The target is an HTH LytTR-type domain-containing protein from Cytophagales.

Target sequence: MKTSRKKLTKDFTESISPFTTVHVGSRLQFFPTEIVMIEADVSYSFLYLKNGQRIIVSTNIQKLEERFLPFMNMVRVHRSYMINTEFLKYVDGVNAILVNDIQCIISRRKRIDLFNAMQVIN

Starting binder sequence: SRDRERARNALVLAMARNPESAARRVRARASYPGVEEGSPDGEALLLLAQEAYRSGSPEVRRQLIDALSPLRDQPRFREFLEQQ

Here is the predicted structure of the unmutated complex.
């Protein structure tokens, strides 16, 4: 007996977003959970992957930011950097420290916004 | 992990400095399946909506209400909608 109508549909749909890949250009697509950080490179972007690799794609960071809008973990922290906060270890003054020895600068504007936000949640 | 959650929430709140952009993100996430109150994503979404509502124009406020209305069956989202 196949229980796909009841069990599979419920559990599978609720626990999985496997088709939530984002097209990043150059005919590539990734799950947001595969990406640690995106770094701007003029009109191109570097993607720093969870597996330790870095790739370049033809889509600029501003367009990637729009494509990642549904994913609350993906946050633009600098004109040159967008991070997946699932991989954030801590914030060290001006830097976001991520897994895989990856880090980036949080812009002055975003640091001010962060400081103000921490006053509200504290 | 508590420090990570606080840092994530603070970064989410920083996005509310542009309420129009925040409203677009709220709509995008709310239209995507799997929003649950109490989950990290659900709490971040509610937090962003609350702050954008406070600082946003009447149009932004209407967009937030429209975007979250489908989640009304969840108490935390219903409370937000009814406060407005």
């Amino acid at each position: 007996m196949k229980t796909s109508r009841k069990k599979l549909t419920k559990d599978f749909t609720e626990s999985i977003s496997p088709f939530t890949t984002v097209h990043v250009g150059s005919r590539l697509q990734f799950f947001p959970t595969e990406i640690v950080m995106i770094e701007a490179d003029v009109s191109y972007s570097f993607l720093y992957l969870k597996n330790g690799q870095r790739i370049i794609v033809s889509t600029n960071i501003q367009k990637l930011e729009e494509r990642f809008l549904p994913f609350m973990n993906m946050v633009r922290v600098h004109r040159s950097y967008m991070i997946n906060t699932e991989f954030l270890k801590y914030v060290d003054g001006v830097n976001a420290i991520l897994v895989n020895d990856i880090q980036c600068i949080i812009s002055r504007r975003k640091r001010i916004d962060l400081f103000n936000a921490m006053q509200v949640i504290n | 992990s508590r420090d990570r959650e606080r840092a994530r929430n603070a970064l989410v709140l920083a996005m509310a400095r542009n309420p129009e952009s925040a409203a677009r993100r709220v709509r995008a996430r709310a239209s995507y399946p799997g929003v649950e109150e109490g989950s990290p994503d659900g709490e971040a979404l509610l937090l962003l909506a609350q702050e954008a509502y406070r600082s946003g124009s009447p149009e932004v406020r209407r967009q937030l209400i429209d975007a979250l209305s489908p989640l009304r069956d969840q108490p935390r989202f219903r409370e937000f909608l009814e406060q407005q």

All structures and binding effects described here are computed, not measured.

## Trial 1: R29W + D41E

R29W + D41E is predicted to weaken binding. In the starting binder, R29 on helix 2 lies against target P70 and M72, while D41 on helix 3 grazes target M72 and N73. The variant cannot be placed reliably. Tryptophan may fit less easily than flexible arginine, but the two mutations cannot be separated.

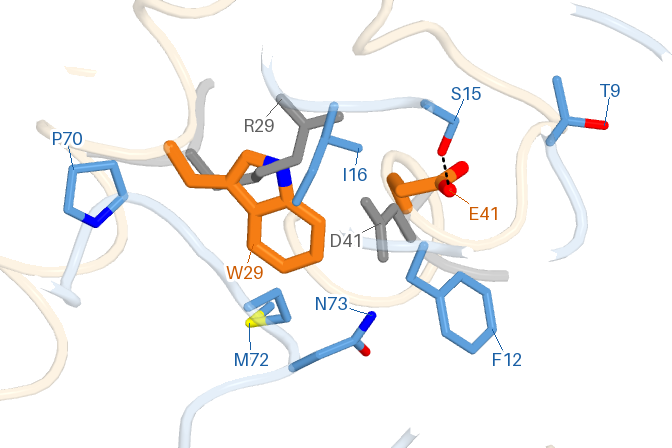
R29W + D41E, with old side chains gray, new ones orange, and target residues, including P70, M72 and N73, blue. Here and below, any dashes link polar atoms that lie close in one sampled model; the description keeps to bonds found in a majority of the models.

## Trial 2: R8G + R29Y

With R8G + R29Y, the design is much less likely to bind, by the model. R8 on helix 1 hydrogen-bonds to target N73 and rests on target T85. Glycine removes that side chain and could loosen the helix, while position 29 again receives a ring. No dependable binding mode emerges.

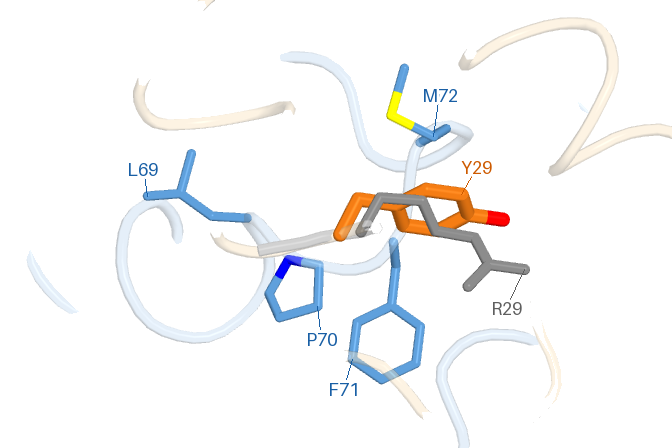
R29Y beside target L69, P70, F71 and M72.

## Trial 3: L47R + Q63L

L47R + Q63L is predicted to be strongly deleterious. Neither L47 on helix 3 nor Q63 on helix 4 consistently touches the target, yet the variant's placement becomes uncertain. The contacts do not explain this; the binder's own fold may be disturbed.

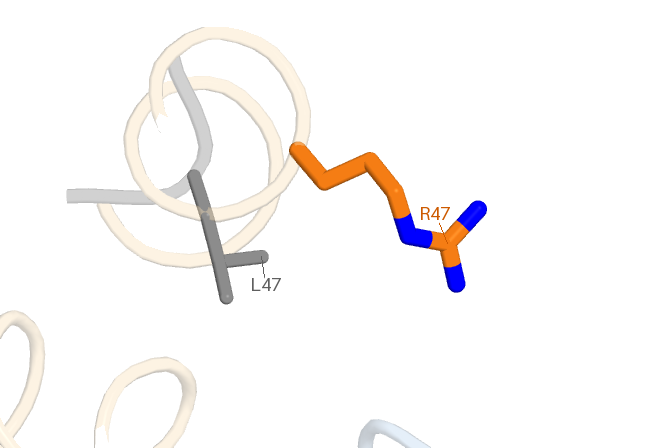
L47R, overlaid on the earlier pose, with no target residue near enough to draw.

## Trial 4: R4V + Y32I

R4V + Y32I is predicted to improve binding and becomes the working design. On helix 1, R4 only skims target T85, E86 and L88, whereas valine settles against target K89. Loop residue 32 trades target T20 and F71 for P70.

Binder R8 also switches its hydrogen bonding from target N73 to the backbone of T85 and E86. Binder L11 gains target T85, and binder L13 loses target A117. Helix 1 may be better seated, though neither mutation can take sole credit.

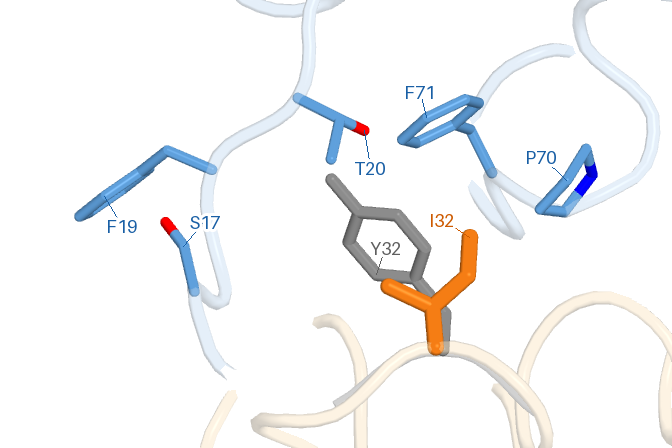
Y32I near target T20, P70 and F71.

## Trial 5: V4W + R29V

The prediction for V4W + R29V is impaired binding. V29 keeps arginine's contacts with target P70 and M72, but W4 gives up target K89 and merely brushes L88. Binder R8 loses its backbone hydrogen bonds, and binder L11 leaves target T85. These losses suggest, without proving, that tryptophan unsettles helix 1.

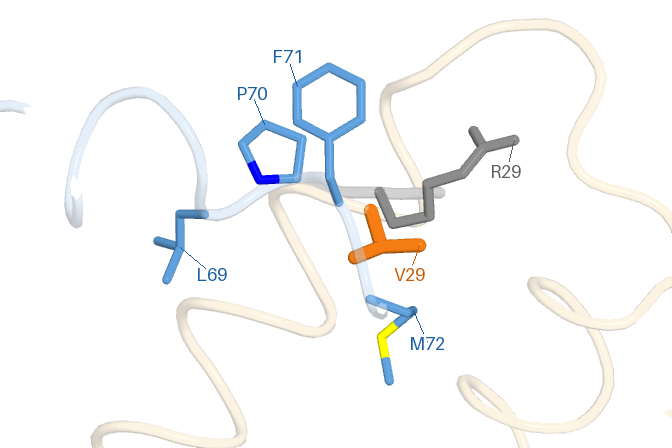
R29V facing target P70 and M72.

## Trial 6: R24F + R29F

R24F + R29F is predicted to weaken binding greatly. R24 on helix 2 forms a salt bridge with target E66 and leans on target L69, while R29 covers target P70 and M72. Phenylalanine supplies neither arginine's charge nor its flexibility, which may be why the model finds no convincing arrangement.

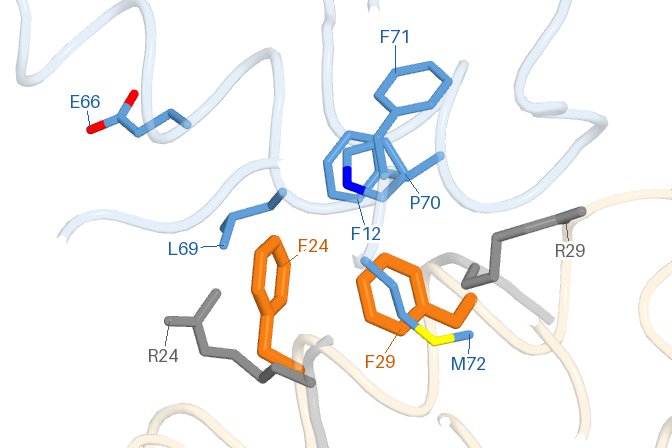
R24F + R29F with target E66, L69, P70 and M72.

## Trial 7: A28T + D41S

By the model, A28T + D41S makes binding far less likely. A28 on helix 2 nestles against target L69 and P70, while D41 scarcely reaches target M72. Branched threonine could crowd that spot or strain the helix, but the variant's placement is too uncertain to tell.

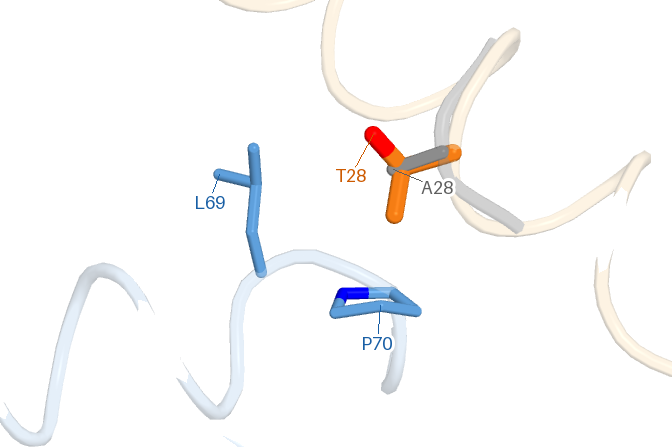
A28T, overlaid on the earlier pose, beside target L69 and P70.

## Trial 8: A7I

A7I is predicted to strengthen binding and is carried forward. Alanine on helix 1 only just reaches target L88, V91 and L114; isoleucine makes firm contact with target L88, V91 and M118. The larger side chain probably fills underused hydrophobic space. The gain comes even though binder R24 loses its salt bridge to target E66.

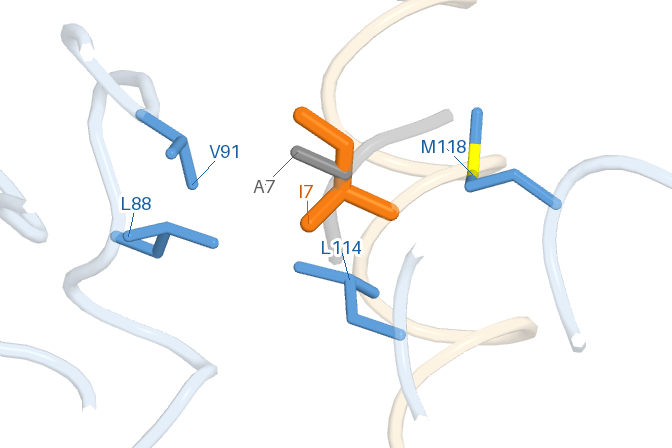
A7I among target L88, V91, L114 and M118.

## Trial 9: A10R + L71F

A10R + L71F is predicted to impair binding severely. A10 on helix 1 sits against target A117 and M118. Arginine meets target L114 and M118 instead, and binder R6 loses its packing and hydrogen bond with target N122. Binder loop residue 71 has no lasting contact in either form, so suspicion falls on placing a long, charged side chain against a nonpolar surface.

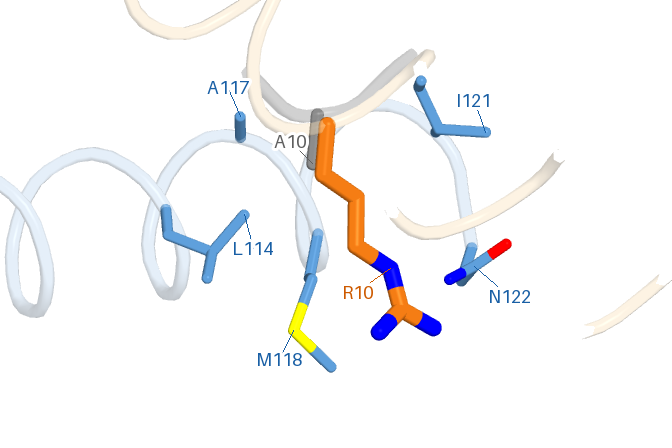
A10R near target L114, A117, M118 and N122.

## Trial 10: A10R + L11I

For A10R + L11I, predicted binding is much weaker. R10 touches target A117, M118 and I121, while its neighbor at position 11 moves from target L114 to V75 and T85. The binder shifts, parting its R6 from target N122 and its I7 from target V91, perhaps to make room for the arginine.

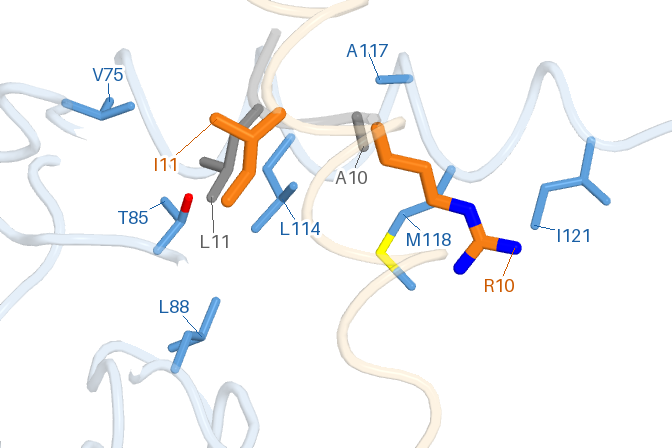
A10R + L11I with target V75, T85, L114, A117 and M118.

## Trial 11: S31E + Q50K

S31E + Q50K is predicted to be beneficial, and both mutations join the working design. Neither position 31 on helix 2 nor position 50 on helix 3 holds a target contact, before or after. Binder M15 does gain one with target V75. An indirect effect through helix stability or charge is possible, but the contacts leave the cause open.

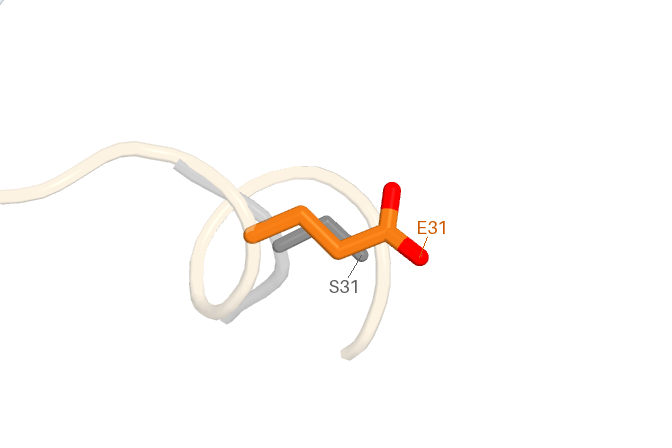
S31E, with no target residue close enough to show.

## Trial 12: L11I + P33A

L11I + P33A leaves the design less likely to bind, by the model. Position 11 again exchanges target L114 for V75 and T85, and loop residue 33 loses a faint contact with target P18. Binder R17 moves away from the like-charged target R109, apparently without compensating. Leucine's shape may suit this site better, although losing proline could also alter the loop.

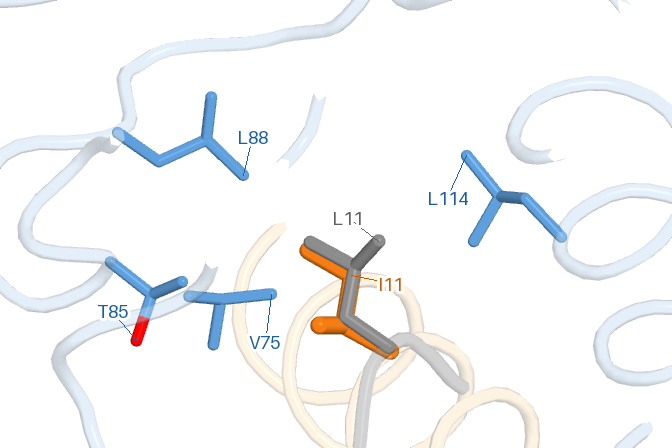
L11I among target V75, T85, L88 and L114.

## Trial 13: A10R + L11I

Repeated on the updated working design, A10R + L11I is again predicted to be highly deleterious. R10 leaves target A117 and M118 for I121. I11 adds target V75 and T85 but this time keeps L114, so losing that contact cannot be the whole explanation. Along helix 1, R6 loses target M118, I7 loses target V91, and R8 loses its hydrogen bond to target T85.

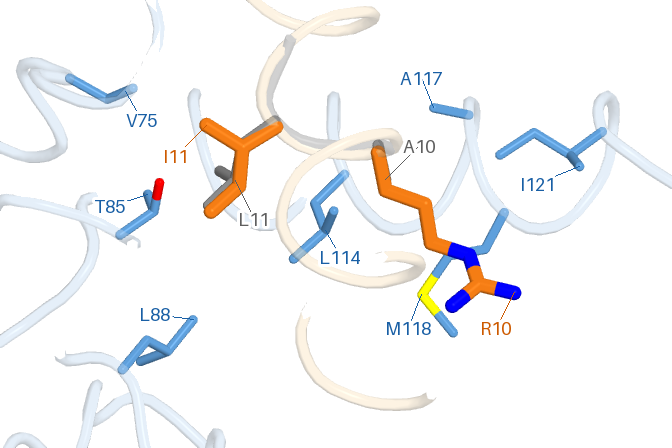
A10R + L11I beside target V75, T85, L114 and I121.

## Trial 14: V4Q + A10R

V4Q + A10R is predicted to weaken binding. Position 4 moves from target K89 to E86, while R10 hydrogen-bonds to the backbone of target N116 and lies along A117 and V120. The binder slides and makes new contacts, but its I7 abandons target L88 and V91 for A117, which seems a poor exchange.

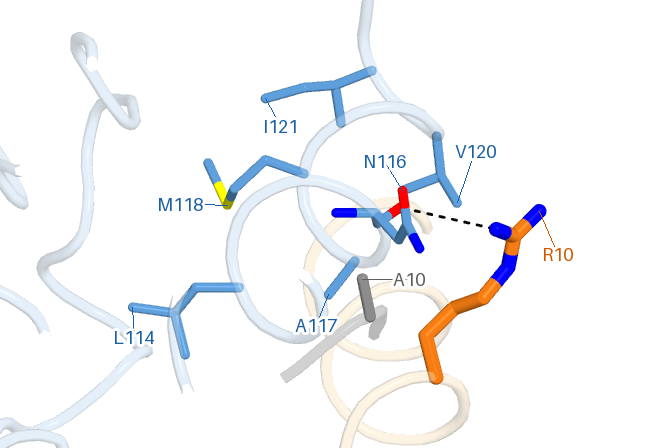
A10R near target N116, A117 and V120.

## Trial 15: I7E + R29F

The model makes I7E + R29F far less likely to bind. The binder adopts a different pose, with position 7 detached from target L88, V91 and M118, and position 29 from target P70. Neither finds a steady new partner. Burying glutamate in a hydrophobic patch would be costly, and the ring at 29 may contribute.

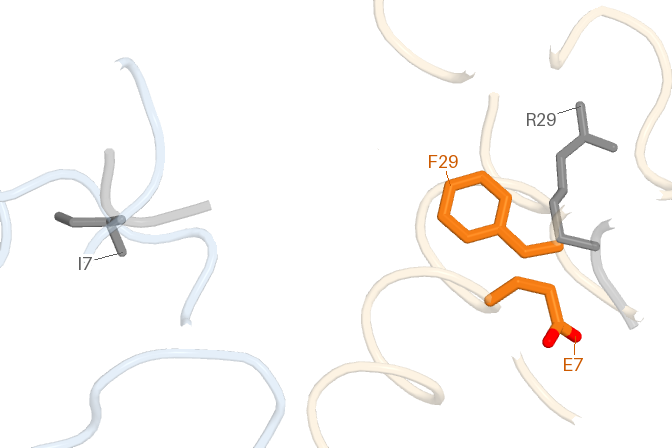
I7E + R29F, with the old binder overlaid on the new pose and no target residue near enough to draw.

## Trial 16: A10R + I65V

A10R + I65V is predicted to impair binding sharply. R10 keeps target M118 but loses A117, and position 65 on helix 4 stays out of regular contact. As the binder shifts, its L11 gains target T85, but its R6, R8 and L13 let go of target M118, E86 and A117, respectively. Arginine again looks responsible.

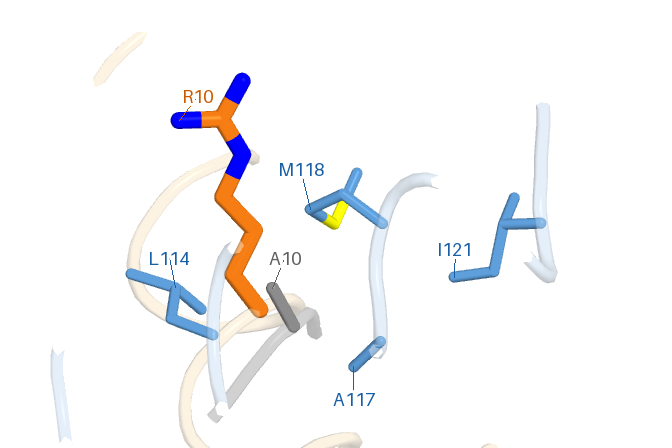
A10R facing target L114, A117, M118 and I121.

## Trial 17: R8H + A28I

Much weaker binding is predicted for R8H + A28I. Histidine touches target N73 and T85 and hydrogen-bonds to the latter, but does not reproduce arginine's grip on the backbone of target T85 and E86. I28 retains alanine's partners, target L69 and P70. Shorter reach at 8 is a plausible cause, though crowding at 28 cannot be excluded.

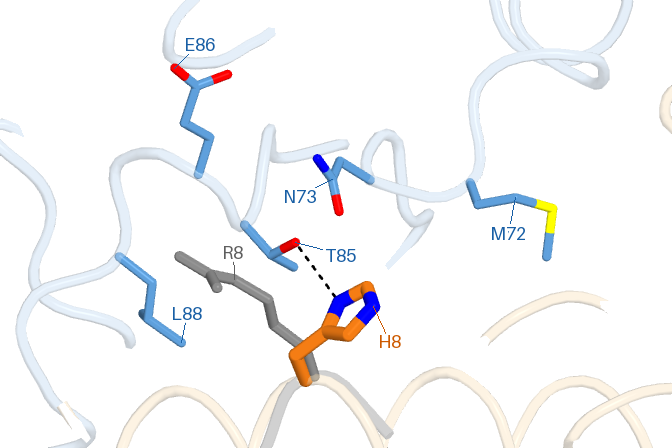
R8H near target N73, T85 and E86.

## Trial 18: A10R

A10R alone is predicted to be strongly deleterious. Arginine holds target M118 but loses A117, while binder R6 and L13 come away from target M118 and A117, respectively. Separating binder R17 from target R109 does not make up for this. The mutation is thus sufficient for a large predicted loss, probably because helix 1 needs a small residue here to lie close to the target helix.

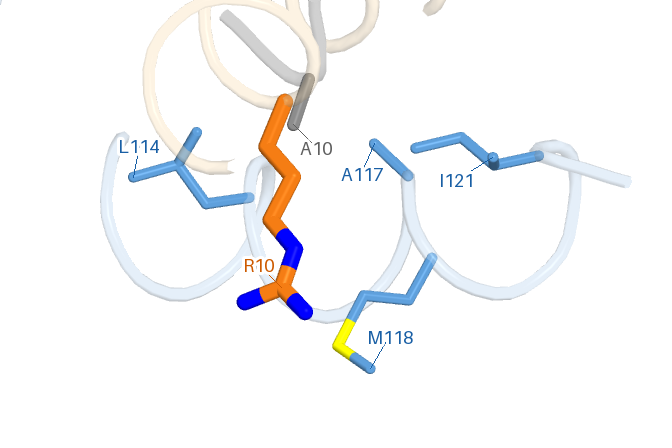
A10R alone, with target L114, A117, M118 and I121.

## Trial 19: R24L + E36N

R24L + E36N is predicted to impair binding. In the working design R24 once more pairs with target E66; leucine cannot, and only grazes target L69. Loop residue 36 has no persistent contact either way. Binder M15 gains target M72, but binder L13 loses target A117, and binder R25 loses its hydrogen bonds to the backbone of target F71 and M74. Poorer polar anchoring of helix 2 is a likely explanation.

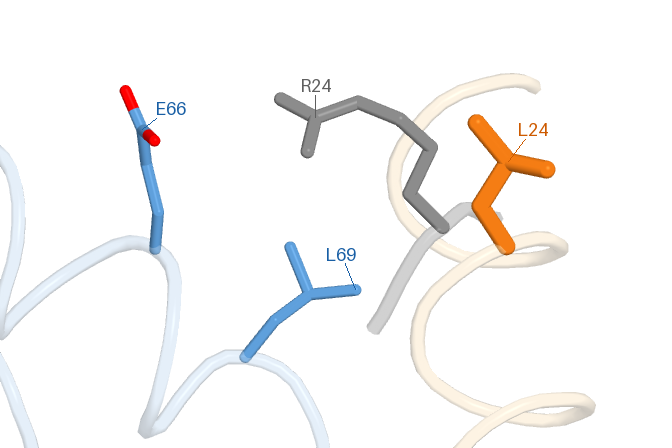
R24L beside target E66 and L69.

## What the target wants

The best design comes from trial 11 and carries R4V + A7I + S31E + Y32I + Q50K. By the model, it is far more likely to bind than the starting design, and its interface is predicted with confidence.

Final binder sequence: SRDVERIRNALVLAMARNPESAARRVRARAEIPGVEEGSPDGEALLLLAKEAYRSGSPEVRRQLIDALSPLRDQPRFREFLEQQ

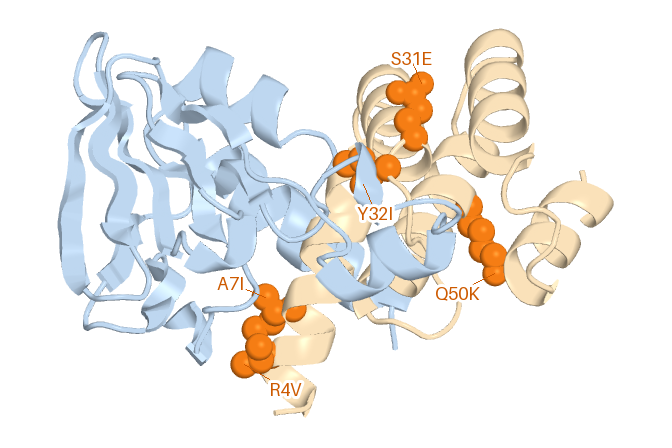
The final complex, with the target pale blue, the binder pale orange, and side chains that differ from the start as orange spheres.

The predictions favor a close hydrophobic fit along binder helix 1. The clearest evidence supports isoleucine at 7, reaching target L88, V91 and M118, and a small alanine at 10, against target A117 and M118. Binder V4, L11, L13 and M15 extend this surface. Binder R8 adds hydrogen bonds to the backbone of target T85 and E86, and binder R17 a salt bridge to target D113.

On helix 2, the favored design keeps R24 for target E66 and R25 for the backbone of target F71 and M74. Binder A28, R29 and the loop residue I32 gather around target P70, while binder A44 and L48 cover target M72. Binder E31 and K50 appear to help indirectly, tested only as a pair.

Above all, the predictions disfavor arginine at binder position 10. Less certainly, because these mutations come only in pairs, they also argue against tryptophan at 4, glutamate at 7, isoleucine at 11, branched residues at 28, aromatic rings at 29, and giving up the arginines at 8 and 24.